Mutating a minibinder against a SnoaL-like protein

The target is a SnoaL-like domain-containing protein from Streptomycetaceae.

Target sequence: MTAPVTETAGPEFTEQLRNLVDRTEISELVDRYTILLDTQDESDVDPDWPRRIFTEDCRLTYPIGGHTGWAGLAEFHREAKQKFTATHHLSGNHAIVLDGDRADVRFHMVATHVHRPETRRAARTDPGPLFSIGGHYAGEAVRTDDGWRFSNWSFQVVWTAGVGPAELP

Starting binder: MSEALRQHKKFLAFLQEEYAKIAQERKNTKSKGRKESRQRLLNLFAMLIAGAKLDVAEAEREDARRQ

In silico complex, binder last:
């Protein structure tokens, strides 16, 4: 290196560190969502936890529908989990393209679900203990006064293993 | 004073000035989320300042050895 240290010091240096903090905070937002998917029904979890993850006007898109905004969002997540004895979500491969107060965010998700005994007994053919989905999220995060929040995303299923509770004939 | 010592002192001064500006930003915001974010940035600058102080001290020892 031929340039003195002082030639690299300036507004660009501080901005690069701000961007590093932003990337860290967005990645943490993904991880908090992932953990809350499995722990949302514990007594110490705020029943309004989605407000700390999503913007009030968020738009979430799934292969068979969607959800808009905070209204009903906690119930949406709770009803999905209640179909199972337990769930285990794991996210990774967080790809973040930061642009000021907005970021494009992509991440992978593997969701494994443990069937309720009554679900297994009621099925024509025992589905076994597990149902798993692997897929991709792609969306946008925005900076708010209370931190980063997701404003929209879409989820794409890549694979499944096992039989889900909503069996098609 | 050597050129190395002058440059290390200049970098340390820059870091301290940036730290002060970010600290004022944190003080002026009422948002909990923004305060936490600025604190993370201050912690990063505090680590850099500690390193720059070591660099200054080493350069001072080098200058003293040349006396």
């Amino acid at each position: 290196m031929t340039a003195p240290v002082t030639e690299t010091a300036g507004p660009e240096f501080t901005e690069q560190l701000r961007n590093l903090v932003d990337r860290t905070e967005i990645s943490e937002l993904v991880d908090r969502y992932t953990i809350l998917l499995d722990t949302q029904d514990e007594s110490d979890v705020d029943p309004d936890w989605p407000r700390r993850i999503f913007t009030e006007d968020c738009r979430l898109t799934y292969p068979i529908g969607g959800h808009t905004g905070w209204a009903g969002l906690a119930e949406f997540h709770r009803e999905a989990k209640q179909k199972f004895t337990a769930t285990h979500h794991l996210s990774g491969n967080h790809a973040i393209v930061l642009d000021g107060d907005r970021a494009d965010v992509r991440f992978h998700m593997v969701a494994t679900h443990v069937h309720r005994p009554e679900t297994r007994r009621a099925a024509r053919t025992d589905p076994g203990p597990l149902f798993s989905i692997g897929g991709h999220y792609a969306g946008e995060a925005v900076r708010t006064d209370d931190g980063w929040r997701f404003s929209n995303w879409s989820f794409q299923v890549v694979w499944t293993a096992g039989v889900g509770p909503a069996e098609l004939p | 004073m050597s050129e190395a010592l002058r440059q290390h002192k200049k970098f340390l001064a820059f870091l301290q000035e940036e730290y002060a500006k970010i600290a004022q930003e944190r003080k002026n915001t009422k948002s909990k989320g923004r305060k936490e974010s600025r604190q993370r940035l201050l912690n990063l600058f505090a680590m850099l300042i500690a390193g720059a102080k070591l660099d200054v001290a080493e350069a001072e020892r080098e200058d003293a050895r040349r006396q």

All structures and outcomes here come from computational prediction, not measurement.

Trial 1 is L41M+F45Y, both in the binder's second helix. L41 rests against target L17 and R18, and F45 against target F13, T14 and L17. Probably, the pair leaves the binder holding the target far less tightly. The variant has no reliable placement. This largely hydrophobic patch may be sensitive to side-chain shape or an added hydroxyl, but the two effects can't be separated.

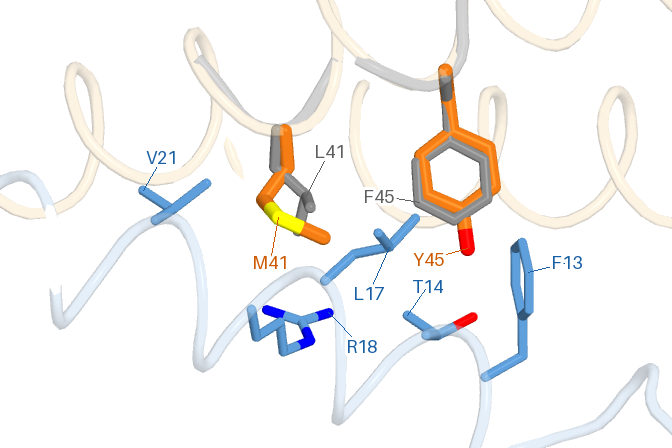
F45Y+L41M overlaid on the earlier pose near target F13, T14, L17 and R18, with old side chains gray, new ones orange and target residues blue. Dashes in these pictures mark polar contacts in a single prediction; the discussion ignores those that don't recur across predictions.

Trial 2 is F14W+R40P. F14, in the first helix, covers target A9, G10 and F13, while R40, in the second, lies along target V21 and forms salt bridges with target E25 and E28. Should these mutations be made, recognition is predicted to deteriorate sharply. No dependable complex emerges. Proline removes the charge and probably disrupts the helix, so this says little about the tryptophan.

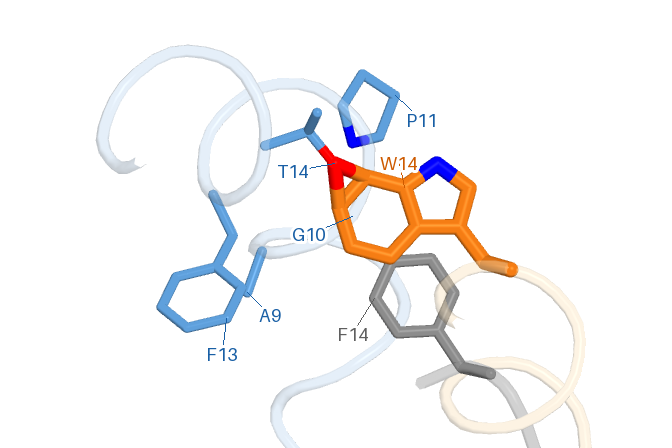
F14W beside target A9, G10 and F13.

Trial 3, F11N+F45V, replaces the ring touching target V5 and A9 and the ring touching target F13, T14 and L17. What happens to predicted binding is that it drops steeply. The binder's position becomes uncertain, plausibly because neither small replacement can cover the surface a phenylalanine does.

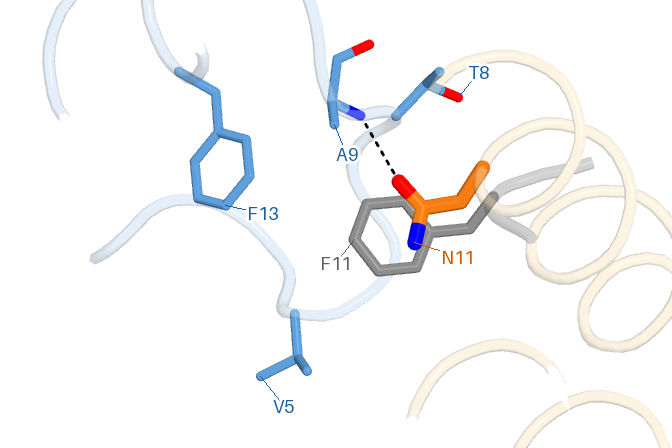
F11N with target V5, A9 and F13.

Trial 4 is F14K+L41I, changing the residues that meet target A9, G10 and F13 and target L17 and R18, respectively. Relative to the running best, still the starting design, this is predicted to be a much poorer binder. No trustworthy pose is found. Lysine brings charge to a nonpolar contact, and beta-branched isoleucine suits a helix less well than leucine; either could matter.

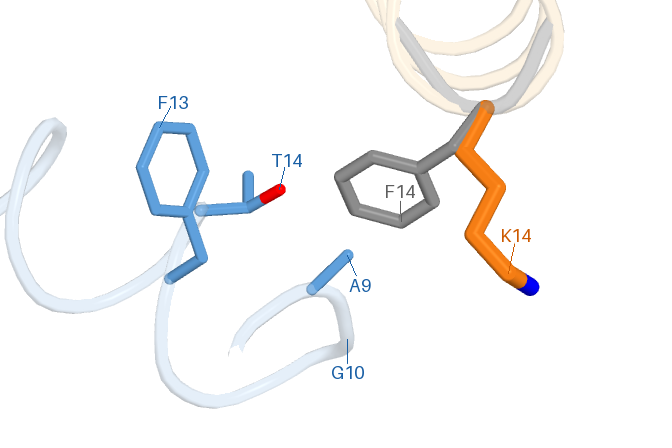
F14K overlaid on the earlier pose, near target A9, G10 and F13.

Trial 5 is S31A+K32P. S31, in the binder's loop, touches target D145 and hydrogen-bonds to its backbone; K32, at the start of the second helix, has no lasting contact. The predicted outcome for engagement is a large improvement. A31 still sits against target D145, and P32 grazes D145 and D146. Binder R34 loses its salt bridge to D145, while binder F11 and L15 gain contact with target F13. Proline often fits well at the start of a helix and may steady this junction, though alanine could contribute too. Both mutations are carried forward.

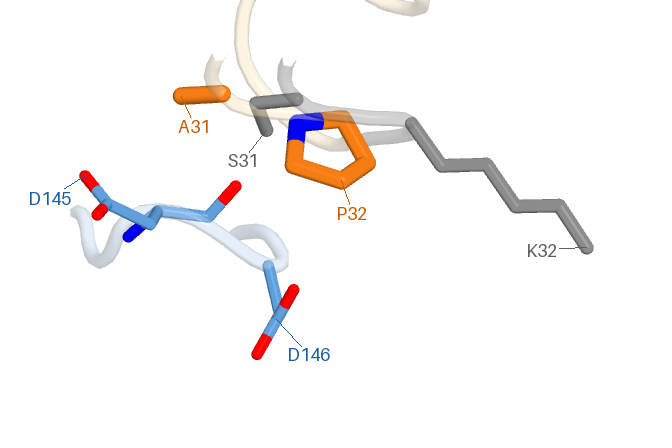
S31A+K32P next to target D145 and D146.

Trial 6 is Q7I+F45N. Q7, early in the first helix, touches target P4 and hydrogen-bonds to target T6, and F45 covers target F13, T14 and L17. All told, the variant is expected to bind far more weakly. It finds no convincing position on the target. A small polar amide seems a poor substitute for the ring, although the loss of Q7's hydrogen bond may add to the damage.

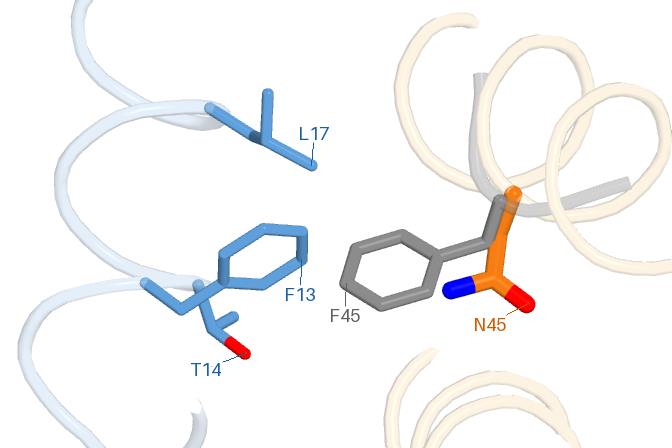
F45N overlaid on the earlier pose, near target F13, T14 and L17.

Trial 7 is R34Y+L48M, both in the second helix. R34 now forms a salt bridge with target D101, close to the like-charged target R143, and L48 leans on target F13. In the prediction, these mutations leave the binder holding on much less tightly. Y34 only skims target R18, R143 and D145. M48 reaches target F13 and L17, but binder F11 and L15 lose F13, and binder R38 ends up near target R143. The missing salt bridge and looser first-helix packing are both plausible causes.

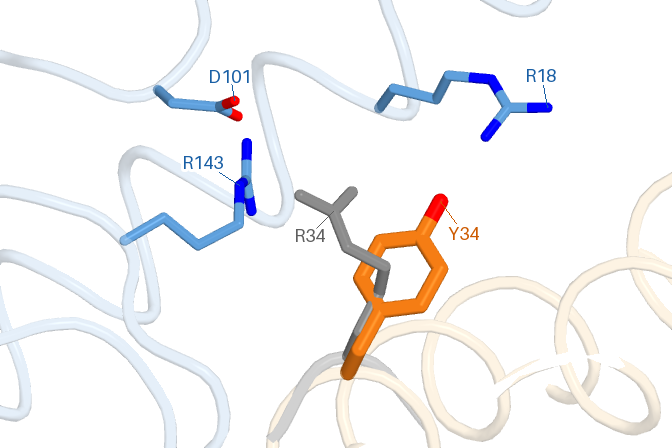
R34Y among target R18, D101 and R143.

Trial 8 is A23V+R38L. A23, in the first helix, makes no consistent contact, while R38, in the second, sits near target R18, another positive charge. With these mutations, recognition is expected to improve. V23 stays off the target and L38 just brushes R18. Relief of charge repulsion is the likeliest explanation, though an indirect effect of valine isn't excluded. Both join the running best.

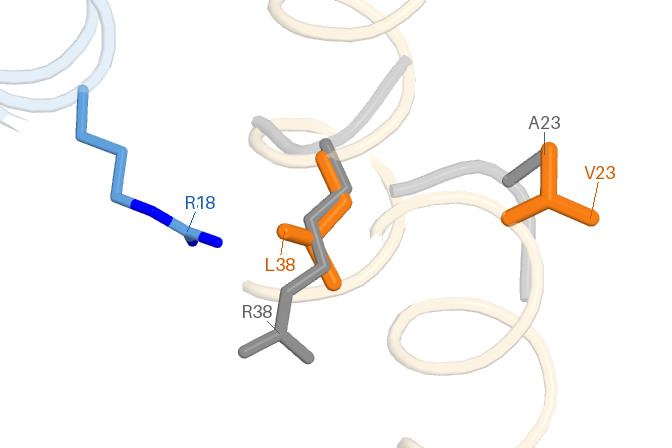
R38L+A23V, with target R18 drawn.

Trial 9 is F11A+G33Q. F11 contacts target V5, A9 and F13, and G33, near the start of the second helix, makes a backbone-to-backbone hydrogen bond with target D145. Predicted binding goes down. A11 hardly reaches target V5 and T6. Q33 lies against target D146 and G147 without the backbone bond, and binder R34 stops packing against target R143. The glutamine's new contacts apparently don't make up for these losses.

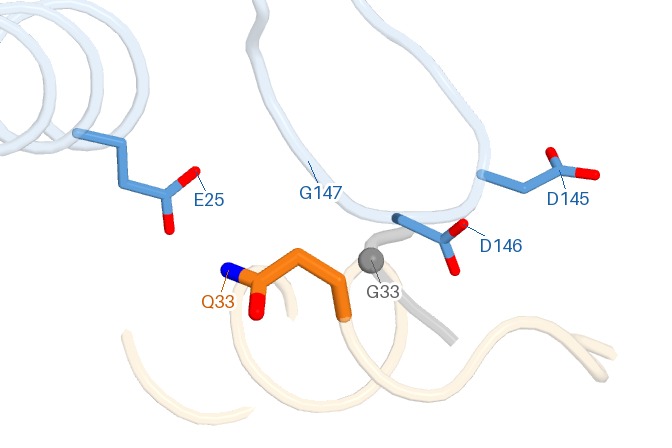
G33Q beside target D145, D146 and G147.

Trial 10 is F14D+E25K, both in the first helix. F14 covers target A9, G10 and F13, and binder E25 forms a salt bridge with target R18. Relative to the running best, the pair makes a poorer predicted binder. D14 keeps only target A9, and K25 has no stable partner. Binder F11, L15 and E18 pick up target T8, A9 and G10, respectively, but F11 and F45 lose target F13. Both the reduced cover of F13 and the charge reversal near R18 probably hurt.

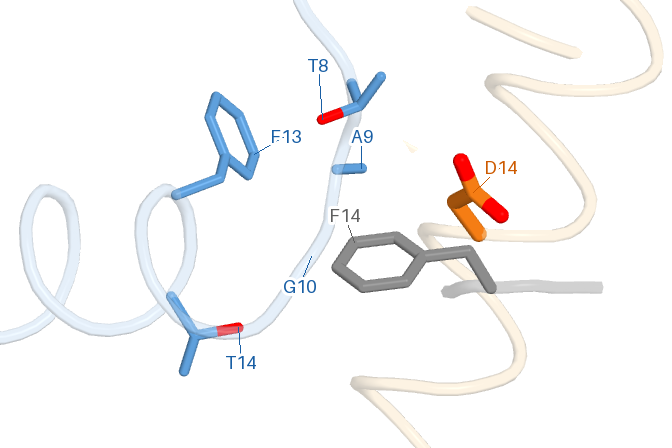
F14D with target A9, G10 and F13.

Trial 11 is R34L+R40A. R34 pairs with target D101 and lies against target R143; R40 touches target V21 and pairs with target E25 and E28. The computed outcome is a large loss of engagement. L34 makes only glancing contact with target D145, and A40 retains just V21. The salt bridges of both arginines vanish, suggesting that nonpolar side chains can't serve these acidic sites.

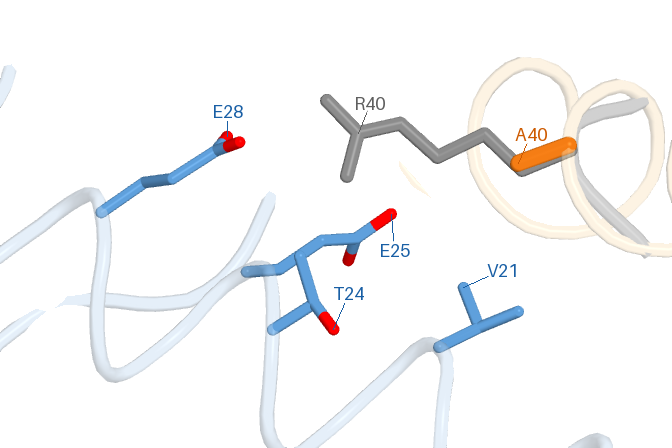
R40A facing target V21, E25 and E28.

Trial 12 is Q7N+F45Y. Q7 rests on target T6, and F45 on target F13, T14 and L17. Overall, this variant is predicted to bind more weakly. N7 scarcely reaches T6. Y45 keeps F13 and L17 and hydrogen-bonds to T14, so a new hydrogen bond is no guarantee of a gain. The hydroxyl may cost more to bury than it returns, though the shorter side chain at position 7 could share the blame.

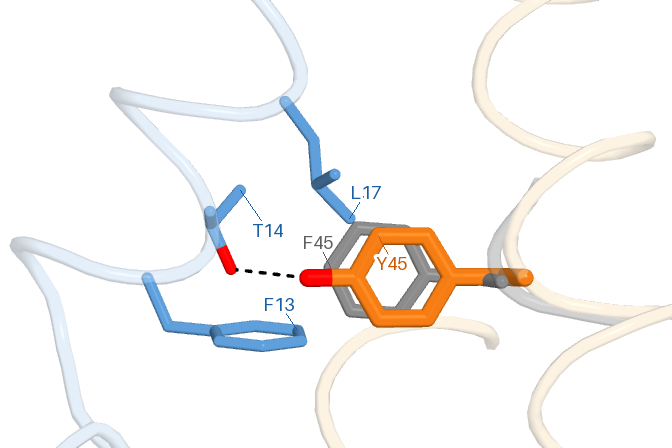
F45Y against target F13, T14 and L17.

Trial 13 is L38F+L48F. L38 lightly touches target R18, and L48 sits on target F13. Probably, the pair leaves the binder gripping less tightly. F38 still only grazes R18, while F48 contacts target F13 and L17. Binder L44 gains target L17 and binder R34 gains target D145, but G33 loses its backbone bond to D145. The extra bulk may shift the helix away from its preferred seat.

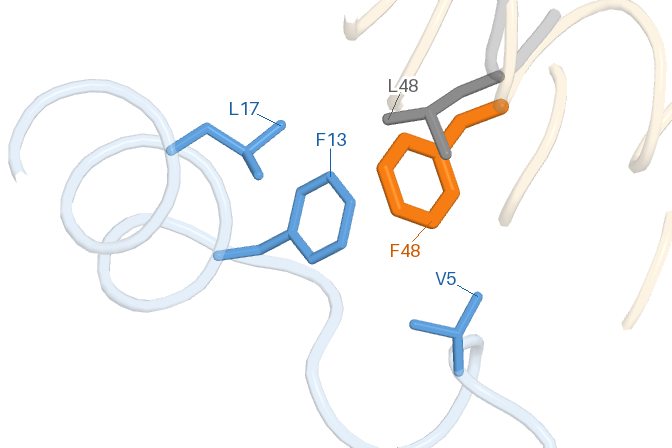
L48F near target V5, F13 and L17.

Trial 14 is Q7S+S37H. Q7 touches target T6, and S37, in the second helix, hydrogen-bonds to target E25. Should both be made, predicted recognition continues about unaltered. S7 loses steady contact, while H37 lies against target V21, D22 and E25 and hydrogen-bonds to the two acids. Either both positions tolerate these changes or a gain offsets a loss. Neither mutation is kept.

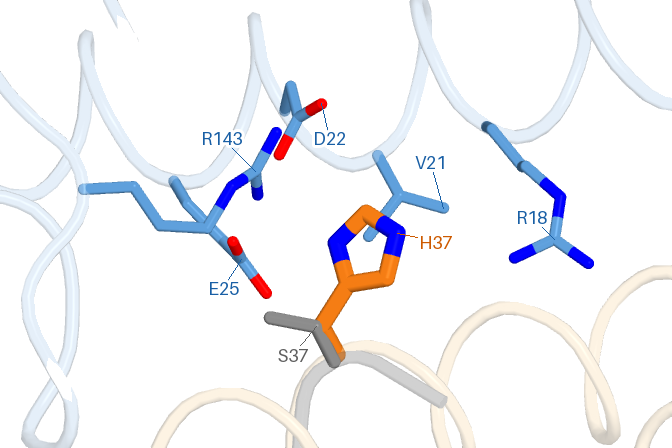
S37H with target V21, D22 and E25.

Trial 15 is H8N+E18H, both in the first helix. H8 has no regular target contact, and E18 hydrogen-bonds to target T14. Binding, as modelled, falls a long way. The complex can't be placed with any certainty. Losing the glutamate's hydrogen bond is the more direct explanation, but H8 might matter to the binder's own structure.

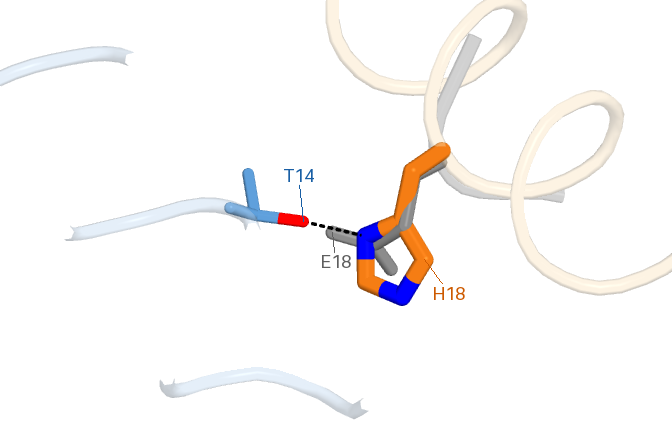
E18H beside target T14.

Trial 16, E18W+R34S, replaces the binder's hydrogen-bond partner for target T14 and its salt-bridge partner for target D101. Against the running best, the variant is predicted to be a far poorer binder. No credible pose results. Tryptophan can't accept a hydrogen bond as a carboxylate does, and serine lacks arginine's reach and charge, so anchors on both helices are probably lost.

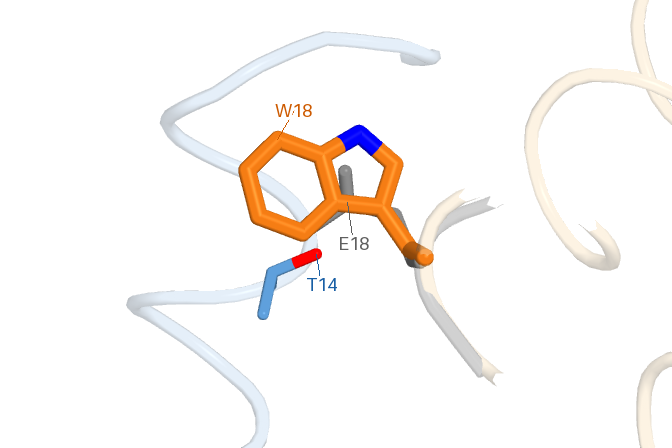
E18W overlaid on the earlier pose, near target T14.

Trial 17 is I22E+F45H. I22, in the first helix, skims target T14 and R18, while F45 covers target F13, T14 and L17. The expected outcome is a heavy loss of engagement. E22 remains marginal and forms no salt bridge with R18. H45 retains only L17, which binder L48 now also touches. Histidine's smaller, more polar ring seems unable to fill the site, and replacing I22 may also weaken the binder's own packing.

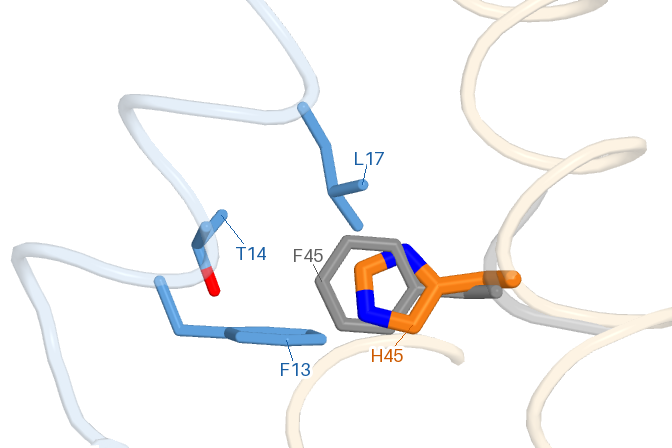
F45H with target F13, T14 and L17.

Trial 18 is P32F+S37K. P32 brushes target D145 and D146, and S37 hydrogen-bonds to target E25. All told, the variant is predicted to bind more weakly. F32 makes a backbone hydrogen bond with D145. K37 lies along target R18, V21 and D22 and forms a salt bridge with D22, but also approaches the positive target R143. That repulsion, or the loss of proline's rigidity, may outweigh the new bonds.

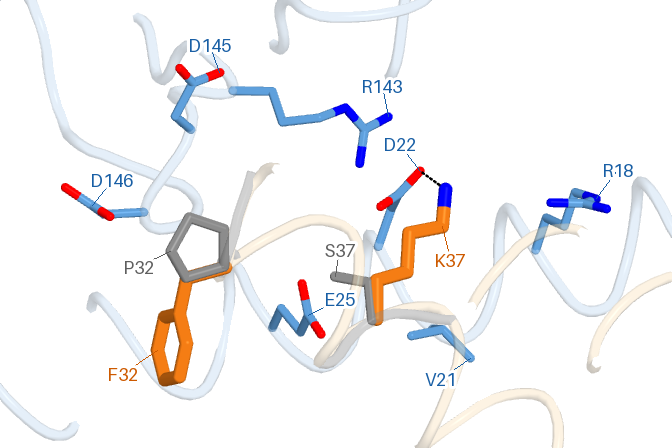
S37K+P32F among target R18, D22, R143 and D145.

Trial 19 is S37D+L41A. S37 bonds to target E25, and L41 rests against target L17 and R18. These mutations probably leave the binder attached far less tightly. Its placement is no longer reliable. Aspartate would face acidic target D22 and E25, and alanine would leave a gap over L17, so either could be responsible.

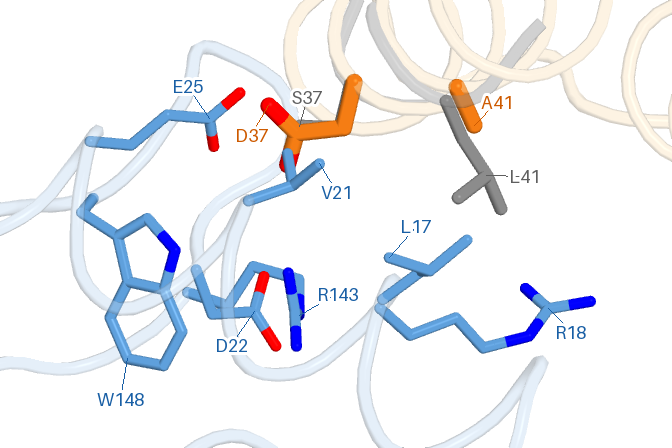
L41A+S37D overlaid on the earlier pose, near target L17, R18, D22 and E25.

The best design overall is the one from trial 8, carrying A23V+S31A+K32P+R38L. It has a confidently modelled interface and is predicted to bind far better than the start.

Final binder: MSEALRQHKKFLAFLQEEYAKIVQERKNTKAPGRKESLQRLLNLFAMLIAGAKLDVAEAEREDARRQ

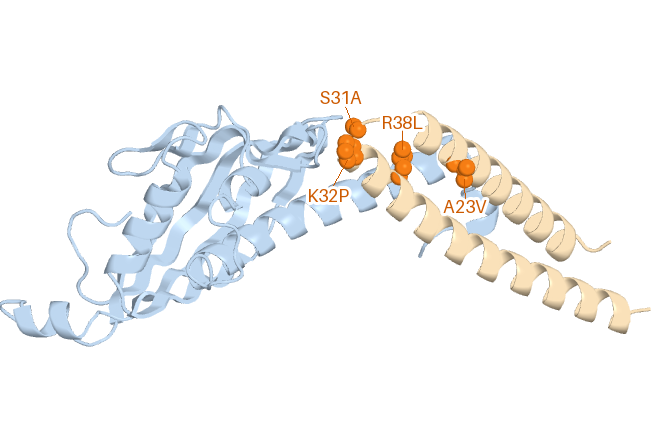
The final complex, with the target pale blue, the binder pale orange and side chains that differ from the start as orange spheres.

Since every trial changes two residues, advice on single positions is inference. The predictions favor hydrophobic cover of target V5, A9, F13 and L17, supplied by binder F11, F14, L15, L41, F45 and L48. Phenylalanine looks best at 11, 14 and 45 and leucine at 41 and 48; every variant with a smaller, more polar or bulkier replacement there fares worse.

Around that patch, they favor matched polar partners: binder E18 for target T14, binder E25 for target R18, binder R34 for target D101, and binder R40 for target E25 and E28. Binder position 37 appears to suit a neutral hydrogen-bonding residue, serine or histidine, while Q7 may be dispensable. Beside the target's D145 loop, the preferred binder junction is A31, P32 and G33, with the glycine's backbone bond intact. The things to avoid are positive charge at binder position 38 next to target R18, proline in the middle of a helix, and polar or charged groups in place of the interface phenylalanines.